Reshaping a nanobody against a bacterial helix-turn-helix protein

The starting design is a nanobody modelled against a helical face and neighbouring loops of a bacterial HTH cro/C1-type domain-containing protein. All structures and shifts in binding described here come from computation, not experiment.

Target sequence: MTVSETKPSSRMKVAENVRVLRMAMGVSQEALALKAGFHRTYVSQVEREMVNLTVDNLDKLARALKVDSARLLAIPRKKKEKASP

Starting nanobody: EVQLVESGGGLVQTGGSLRLSCTASGSISSFDFIGWYRQVPGTQYELVAGIFLDESLLYEDSVKGRFTISRDNAKNTLYLQMNSLKPEDTGMYYCAGILPGARSHSWGQGTQVTVSS

Backbone model:
């Protein structure tokens, strides 16, 4: 992946936002996948940026996480003082 | 390895208040998410309240209006102000955070809150 921190890809945005929201709520990758109606490995693939999500699949994830789909595309707001990539 | 240390738990009567504190060994503003979890009597823990990196807040429905989460970045401390306490709020309260890229929470040791009727 060649996208820098200042221009994150949509896949990176979704991966990070899903990971943080899921973990905050205490939900495993497999449990979220099943709740959203996916194969049990799908969320793992999303969080590893291995999937080109459709808009409909983004909506399914957002619904399962009880957020608006726009939240999954928000810039993760990582601070610049973190270790470089 | 970030260490989180909770304090402020104790015994309080129904309707009373407590303020929990959680001090981080590193910068508390480095977490993607930091919050309070409690172990509900009868088996499991649940998220009580938390703060995302963008300062947005997340509260469990049963505590909304009664509990307030905040943090003081200068003191590296997360707070939970608990008002109008009920016996159902009794449990072990843990401070926990999600560092960037982490696959698991950083957990504190917990502080006991007991609400008597």
């Amino acid at each position: 992946m060649t996208v820098s921190e200042t221009k994150p890809s949509s896949r990176m945005k979704v991966a990070e936002n899903v990971r943080v929201l899921r973990m905050a709520m205490g939900v495993s990758q497999e449990a979220l996948a099943l709740k959203a109606g996916f194969h049990r490995t799908y969320v793992s693939q999303v969080e590893r940026e291995m999937v080109n999500l459709t808009v409909d699949n983004l909506d399914k994830l957002a619904r399962a996480l009880k957020v608006d789909s726009a939240r999954l595309l928000a810039i993760p707001r990582k601070k610049k003082e973190k270790a470089s990539p | 390895e970030v260490q989180l240390v909770e304090s402020g738990g104790g015994l309080v009567q129904t309707g009373g208040s407590l303020r929990l504190s959680c001090t981080a060994s590193g910068s508390i503003s480095s977490f993607d998410f930091i919050g309070w979890y409690r172990q509900v009597p009868g088996t499991q823990y649940e998220l009580v309240a938390g703060i995302f990196l963008d300062e947005s807040l997340l509260y469990e429905d049963s505590v909304k209006g009664r509990f307030t989460i905040s943090r003081d970045n200068a003191k590296n401390t997360l707070y939970l102000q608990m008002n109008s306490l009920k016996p159902e709020d009794t449990g072990m309260y843990y401070c926990a955070g999600i560092l960037p890229g982490a696959r698991s929470h950083s957990w504190g040791q917990g502080t006991q809150v007991t609400v008597s009727s």

Numbering runs sequentially along each chain, not by an antibody scheme. Changed residues always belong to the binder, and their contact partners to the target.

In CDR1, the binder's D32 forms a salt bridge with R19 and rests on V20, close to the like charge of E16, while F33 lies on A24. Framework Y37 hydrogen-bonds to the A24 backbone. In CDR2, F52 covers V20, L21 and A24, and L53 meets R77 and K78. In CDR3, I98 and H105 lie against M23, and the A102 backbone hydrogen-bonds to R19. This design is the first template, the best so far, against which a step is judged.

The first step is A102S+R103N, where A102 bonds to R19 and R103 grazes M23. Predicted binding goes down. Both contacts survive and the pose shifts, leaving no clear explanation.

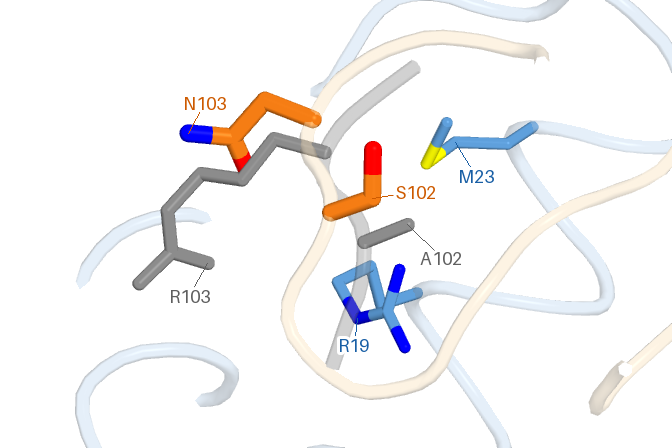
A102S+R103N beside target R19 and M23, with old side chains gray, new ones orange and target residues blue. These views use one predicted model apiece and draw its polar contacts as dashes; the text follows the consensus of the predictions, so the two can differ.

F33Y+F52H alters the rings covering A24, V20 and L21. According to the prediction, this variant binds far worse than the template. No reliable pose emerges, possibly because polar groups suit this hydrophobic patch poorly.

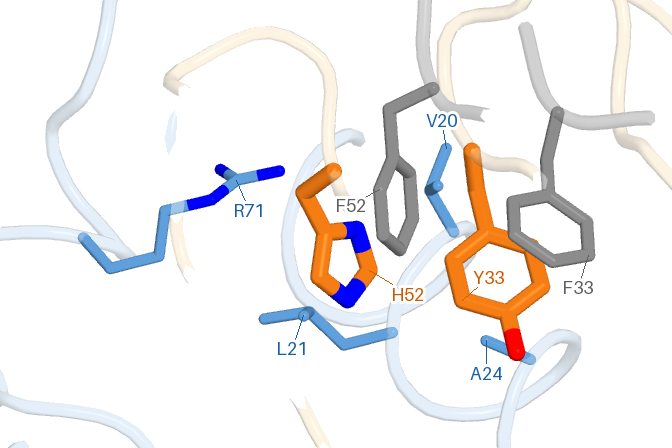
F33Y+F52H with target V20, L21, A24 and R71.

S56F+A102T changes a CDR2 serine with no lasting contact and the alanine bonded to R19. We would expect stronger binding than the template's, and the variant takes its place. F56 lies against R71, and T102 keeps the backbone bond. As the pose shifts, the binder's S29 backbone bonds to R77 and F52 trades A24 for N17, while the D32 salt bridge and the H105 bond to M23 disappear. An aromatic ring plausibly suits the arginine's flat surface, though neither change is isolated.

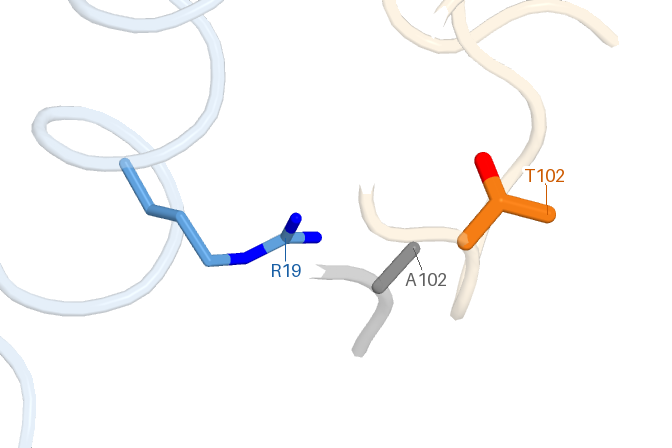
A102T beside target R19.

In D32L+F52L, the aspartate sits on V20 near E16, and the ring covers N17, V20 and L21. Binding falls in the model. L32 retains V20, but L52 only brushes its neighbours, and S29 releases R77. Contacts gained elsewhere in CDR2 apparently cannot replace the ring.

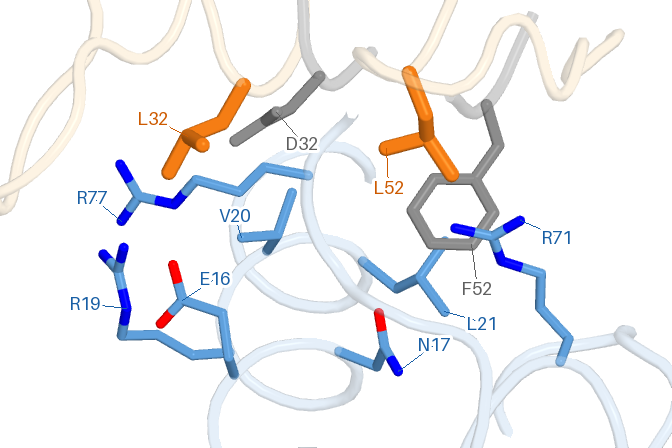
D32L+F52L with target E16, R19, V20 and L21.

F31E+F33W+L53F involves F31, which skims R77, F33 on A24, and L53 on R77. The variant is predicted to bind far worse than the template. It has no dependable pose, so crowding by tryptophan at A24 is only a guess.

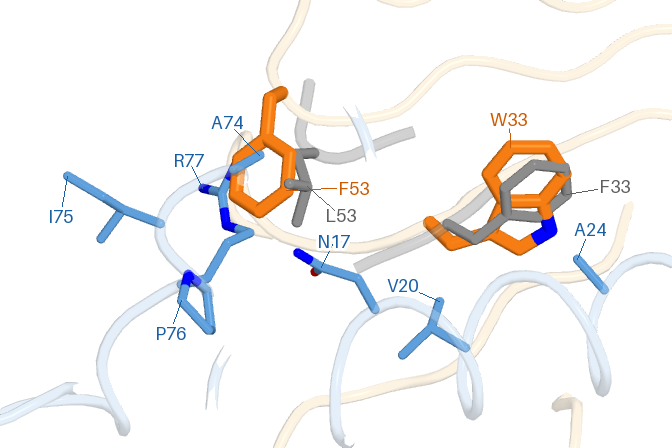
F33W+L53F laid onto the earlier design's pose, with target A24, P76 and R77.

L53F+R103I+H105R changes the leucine on R77 and two residues lightly touching the helix around M23. Expected binding is stronger, making this the new template. F53 spans P76 and R77, R105 bonds to the backbone of M23 and A24, and I103 remains peripheral. The binder's D32 now forms salt bridges with R19 and R77, and the F31 backbone bonds to R77. A broader surface against proline and a hydrogen-bond donor at the helix end could both contribute.

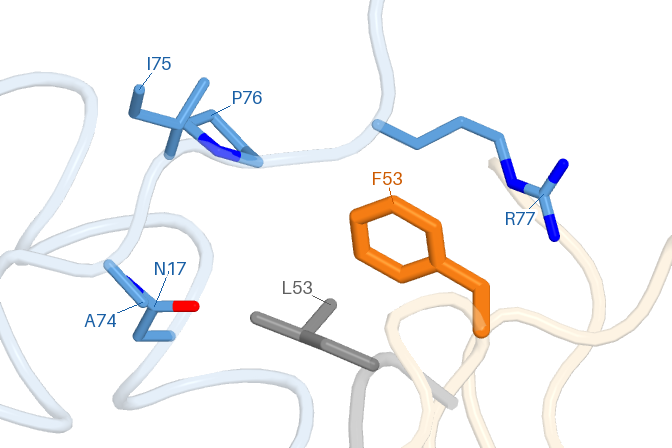
L53F beside target P76 and R77.

D32L+I103N replaces that doubly bridged aspartate, still on V20 near E16, and the isoleucine grazing M23. Computed binding goes up, and both changes enter the template. L32 lies against V20 and R77, N103 makes only glancing contacts, and the S30 backbone takes over from F31 in bonding to R77. Hydrophobic contact and relief from E16 may outweigh the lost salt bridges. The earlier decline with D32L may therefore reflect its companion F52L, or the different template.

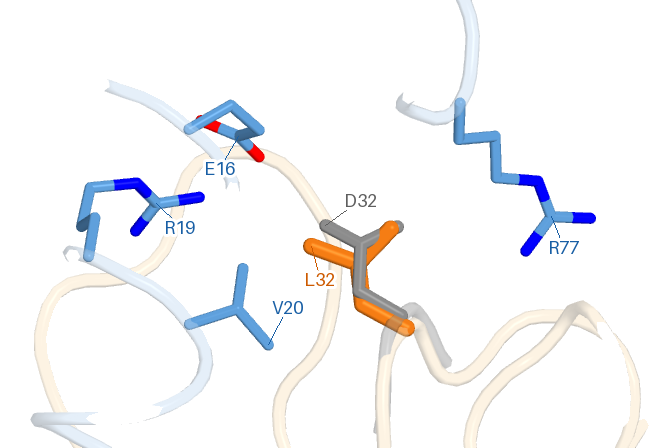
D32L among target E16, R19, V20 and R77.

S30T+L58P alters the serine bonded to R77 and a leucine skimming L21 and V67. The prediction has this variant binding far worse than the template. T30 makes no stable contact and P58 only brushes K66. The binder also loses L32's contact with R77 and D54's salt bridge with R71, which passes to its E55. Branching or proline may distort the loops.

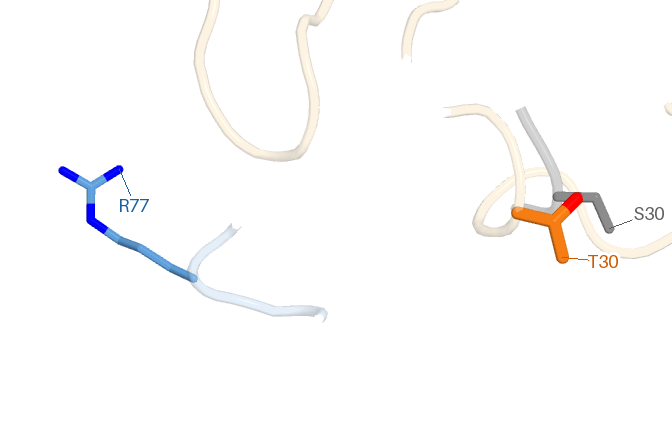
S30T beside target R77.

L32N+F56Y changes the leucine on V20 and R77 and the ring on R71. We would expect weaker binding. These contacts persist, and N32 even adds a hydrogen bond to E16. The contacts do not explain the decline, although burying polar groups may carry a cost.

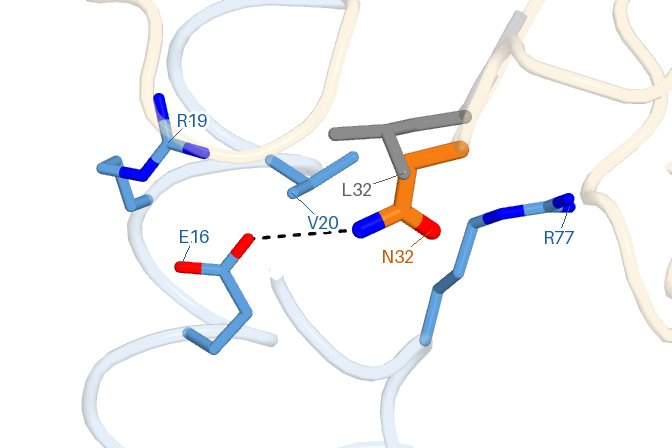
L32N among target E16, V20 and R77.

In F56I+R105H, the ring rests on R71, while the arginine now only skims M23 through G26. Predicted binding drops sharply. H105 touches M23 and bonds to its backbone, but I56 scarcely reaches R71, and the binder's S30 and I98 release R77 and V20, respectively. Losing the flat ring is one plausible cause.

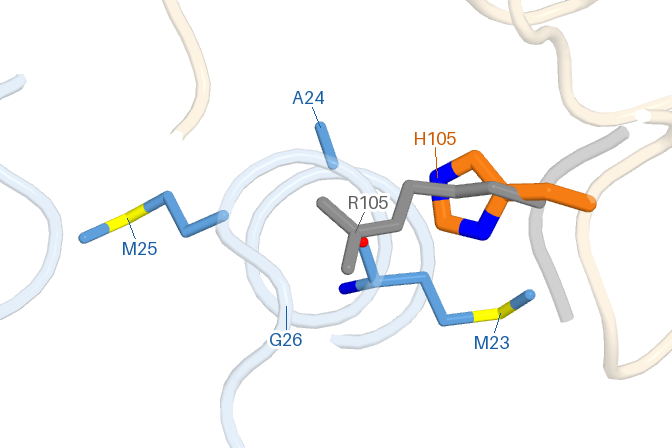
R105H beside target M23 through G26.

F31L+R105K changes two light contacts, with R77 and with M23 through G26. According to the prediction, the variant binds about as well as the template, which is retained. L31 still grazes R77, and K105 bonds to the M23 backbone, though I98 leaves V20. These edge positions seem to tolerate similar chemistry.

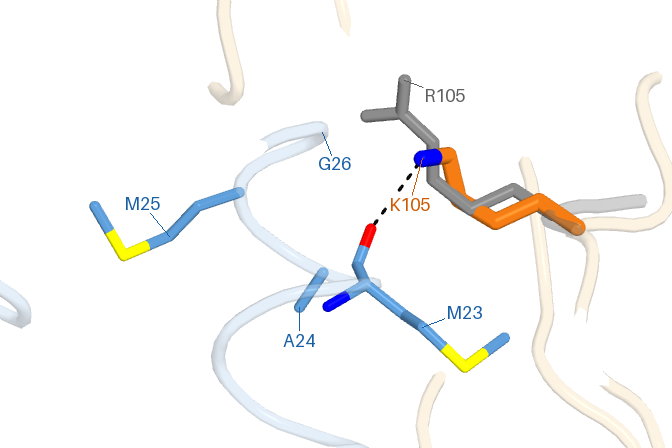
R105K beside target M23 through G26.

S30E+L32M replaces the serine bonded to R77 and the leucine on V20 and R77. Binding is expected to be weaker. M32 keeps both contacts, while E30 exchanges the backbone bond for a salt bridge with K80, perhaps a poor trade on a flexible tail.

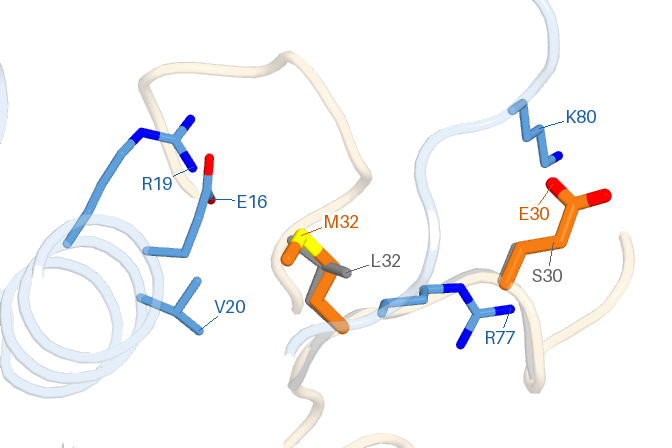
S30E+L32M with target V20, R77 and K80.

S30N+D54N alters the same serine and the aspartate paired with R71. Modelled binding declines. N30 preserves the backbone bond, but neutral N54 merely brushes A74 and I75, making the lost salt bridge the likelier cause.

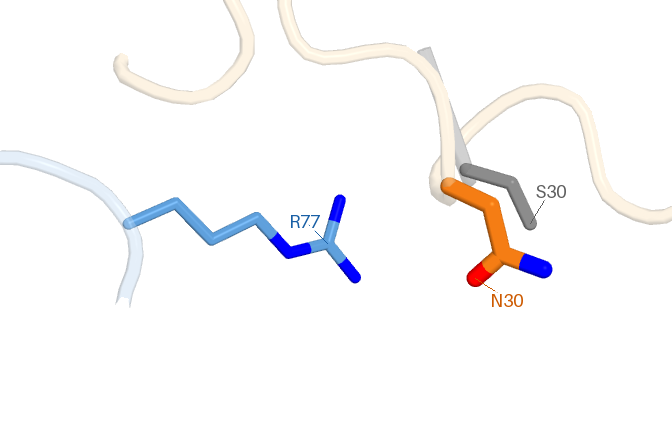
S30N beside target R77.

F53L+R105H restores two starting residues, replacing the ring on P76 and R77 and the arginine skimming M23 through G26. This variant is predicted to bind worse than the template. L53 holds only P76, and H105 makes little contact. The binder's S29 and S30 release R77 and D54 releases R71, suggesting that the ring helps seat the surrounding loops.

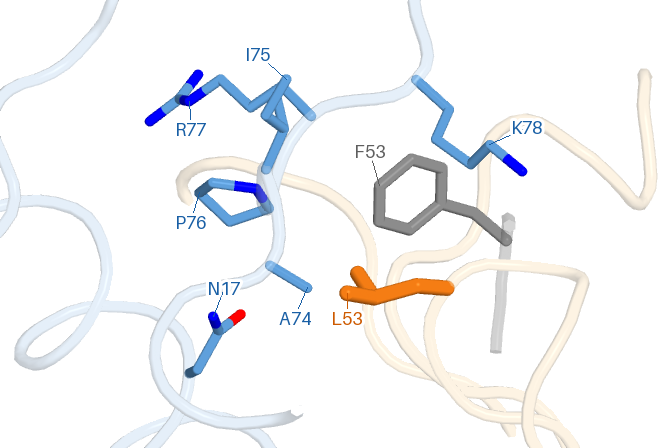
F53L beside target P76 and R77.

F56H+R105M changes the ring on R71 and that same peripheral arginine. We would expect much weaker binding. H56 still meets R71 and M105 still grazes the helix, so the contacts leave the drop unexplained. A more polar ring or the loss of positive charge could matter.

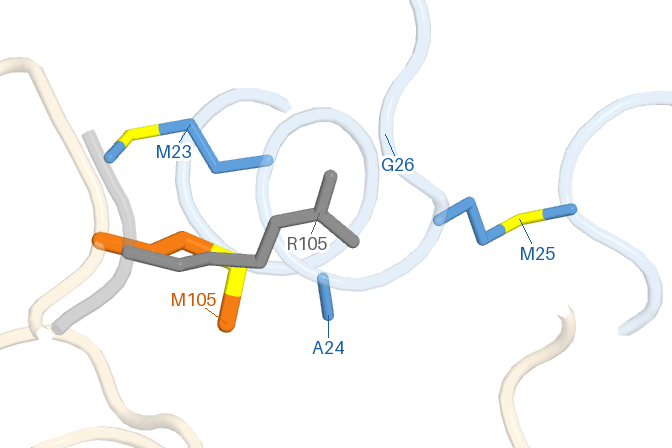
R105M beside target M23 through G26.

F31I+F52Y+F53I changes three rings, which respectively skim R77, cover V20 and L21, and span P76 and R77. Computed binding falls steeply. I31 loses touch, Y52 keeps its partners and adds R71, and I53 slides to R77 and K78. The binder's S29, S30 and L32 all release R77, which probably accounts for some of the decline.

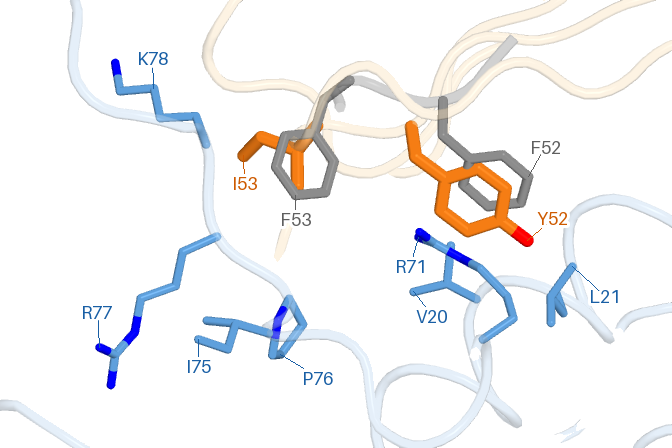
F31I+F52Y+F53I, showing Y52 and I53 with target V20, L21, P76 and R77.

S30Q+F31E alters the serine bonded to R77 and the ring grazing it. The prediction is for worse binding than the template's. Both contacts remain, with no salt bridge from E31, and I98 leaves V20. The contacts offer little explanation.

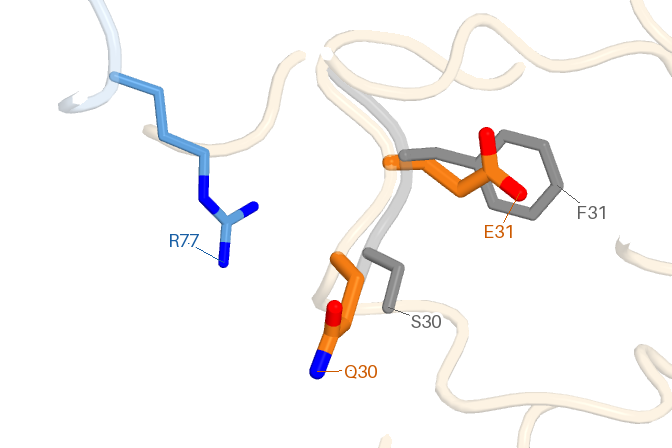
S30Q+F31E beside target R77.

The best design overall is the template reached with D32L+I103N. Relative to the start it carries D32L+L53F+S56F+A102T+R103N+H105R, and it is predicted to bind far better, with a confidently modelled interface.

Final nanobody: EVQLVESGGGLVQTGGSLRLSCTASGSISSFLFIGWYRQVPGTQYELVAGIFFDEFLLYEDSVKGRFTISRDNAKNTLYLQMNSLKPEDTGMYYCAGILPGTNSRSWGQGTQVTVSS

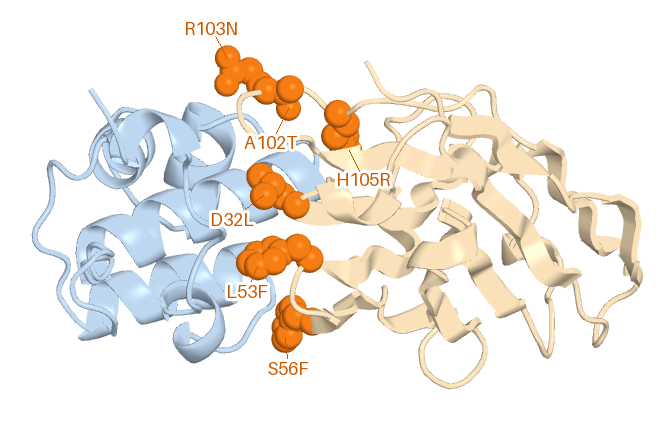
The final complex, with the target pale blue, the binder pale orange and side chains that differ from the start as orange spheres.

The predictions favor hydrophobic cover for the target's V20, L21, M23 and A24, supplied by the binder's L32, F33, F52 and I98, with Y37 and the T102 backbone hydrogen-bonding alongside. On the target's P76 and R77 they favor phenylalanine at binder position 53, supported by backbone bonds from serines 29 and 30. Target R71 appears best served by both a ring, F56, and a negative charge, D54. At the edge, binder position 105 accepts arginine or lysine.

The predictions argue against smaller or more polar replacements for the rings at 52, 53 and 56, and against altering F33 or S30, removing the charge at 54 or placing proline at 58. Because the changes came in groups, these preferences remain inferences. A new hydrogen bond or salt bridge does not by itself signal better predicted binding, and the favored design keeps the hydrophobic patch covered while holding both R71 and R77.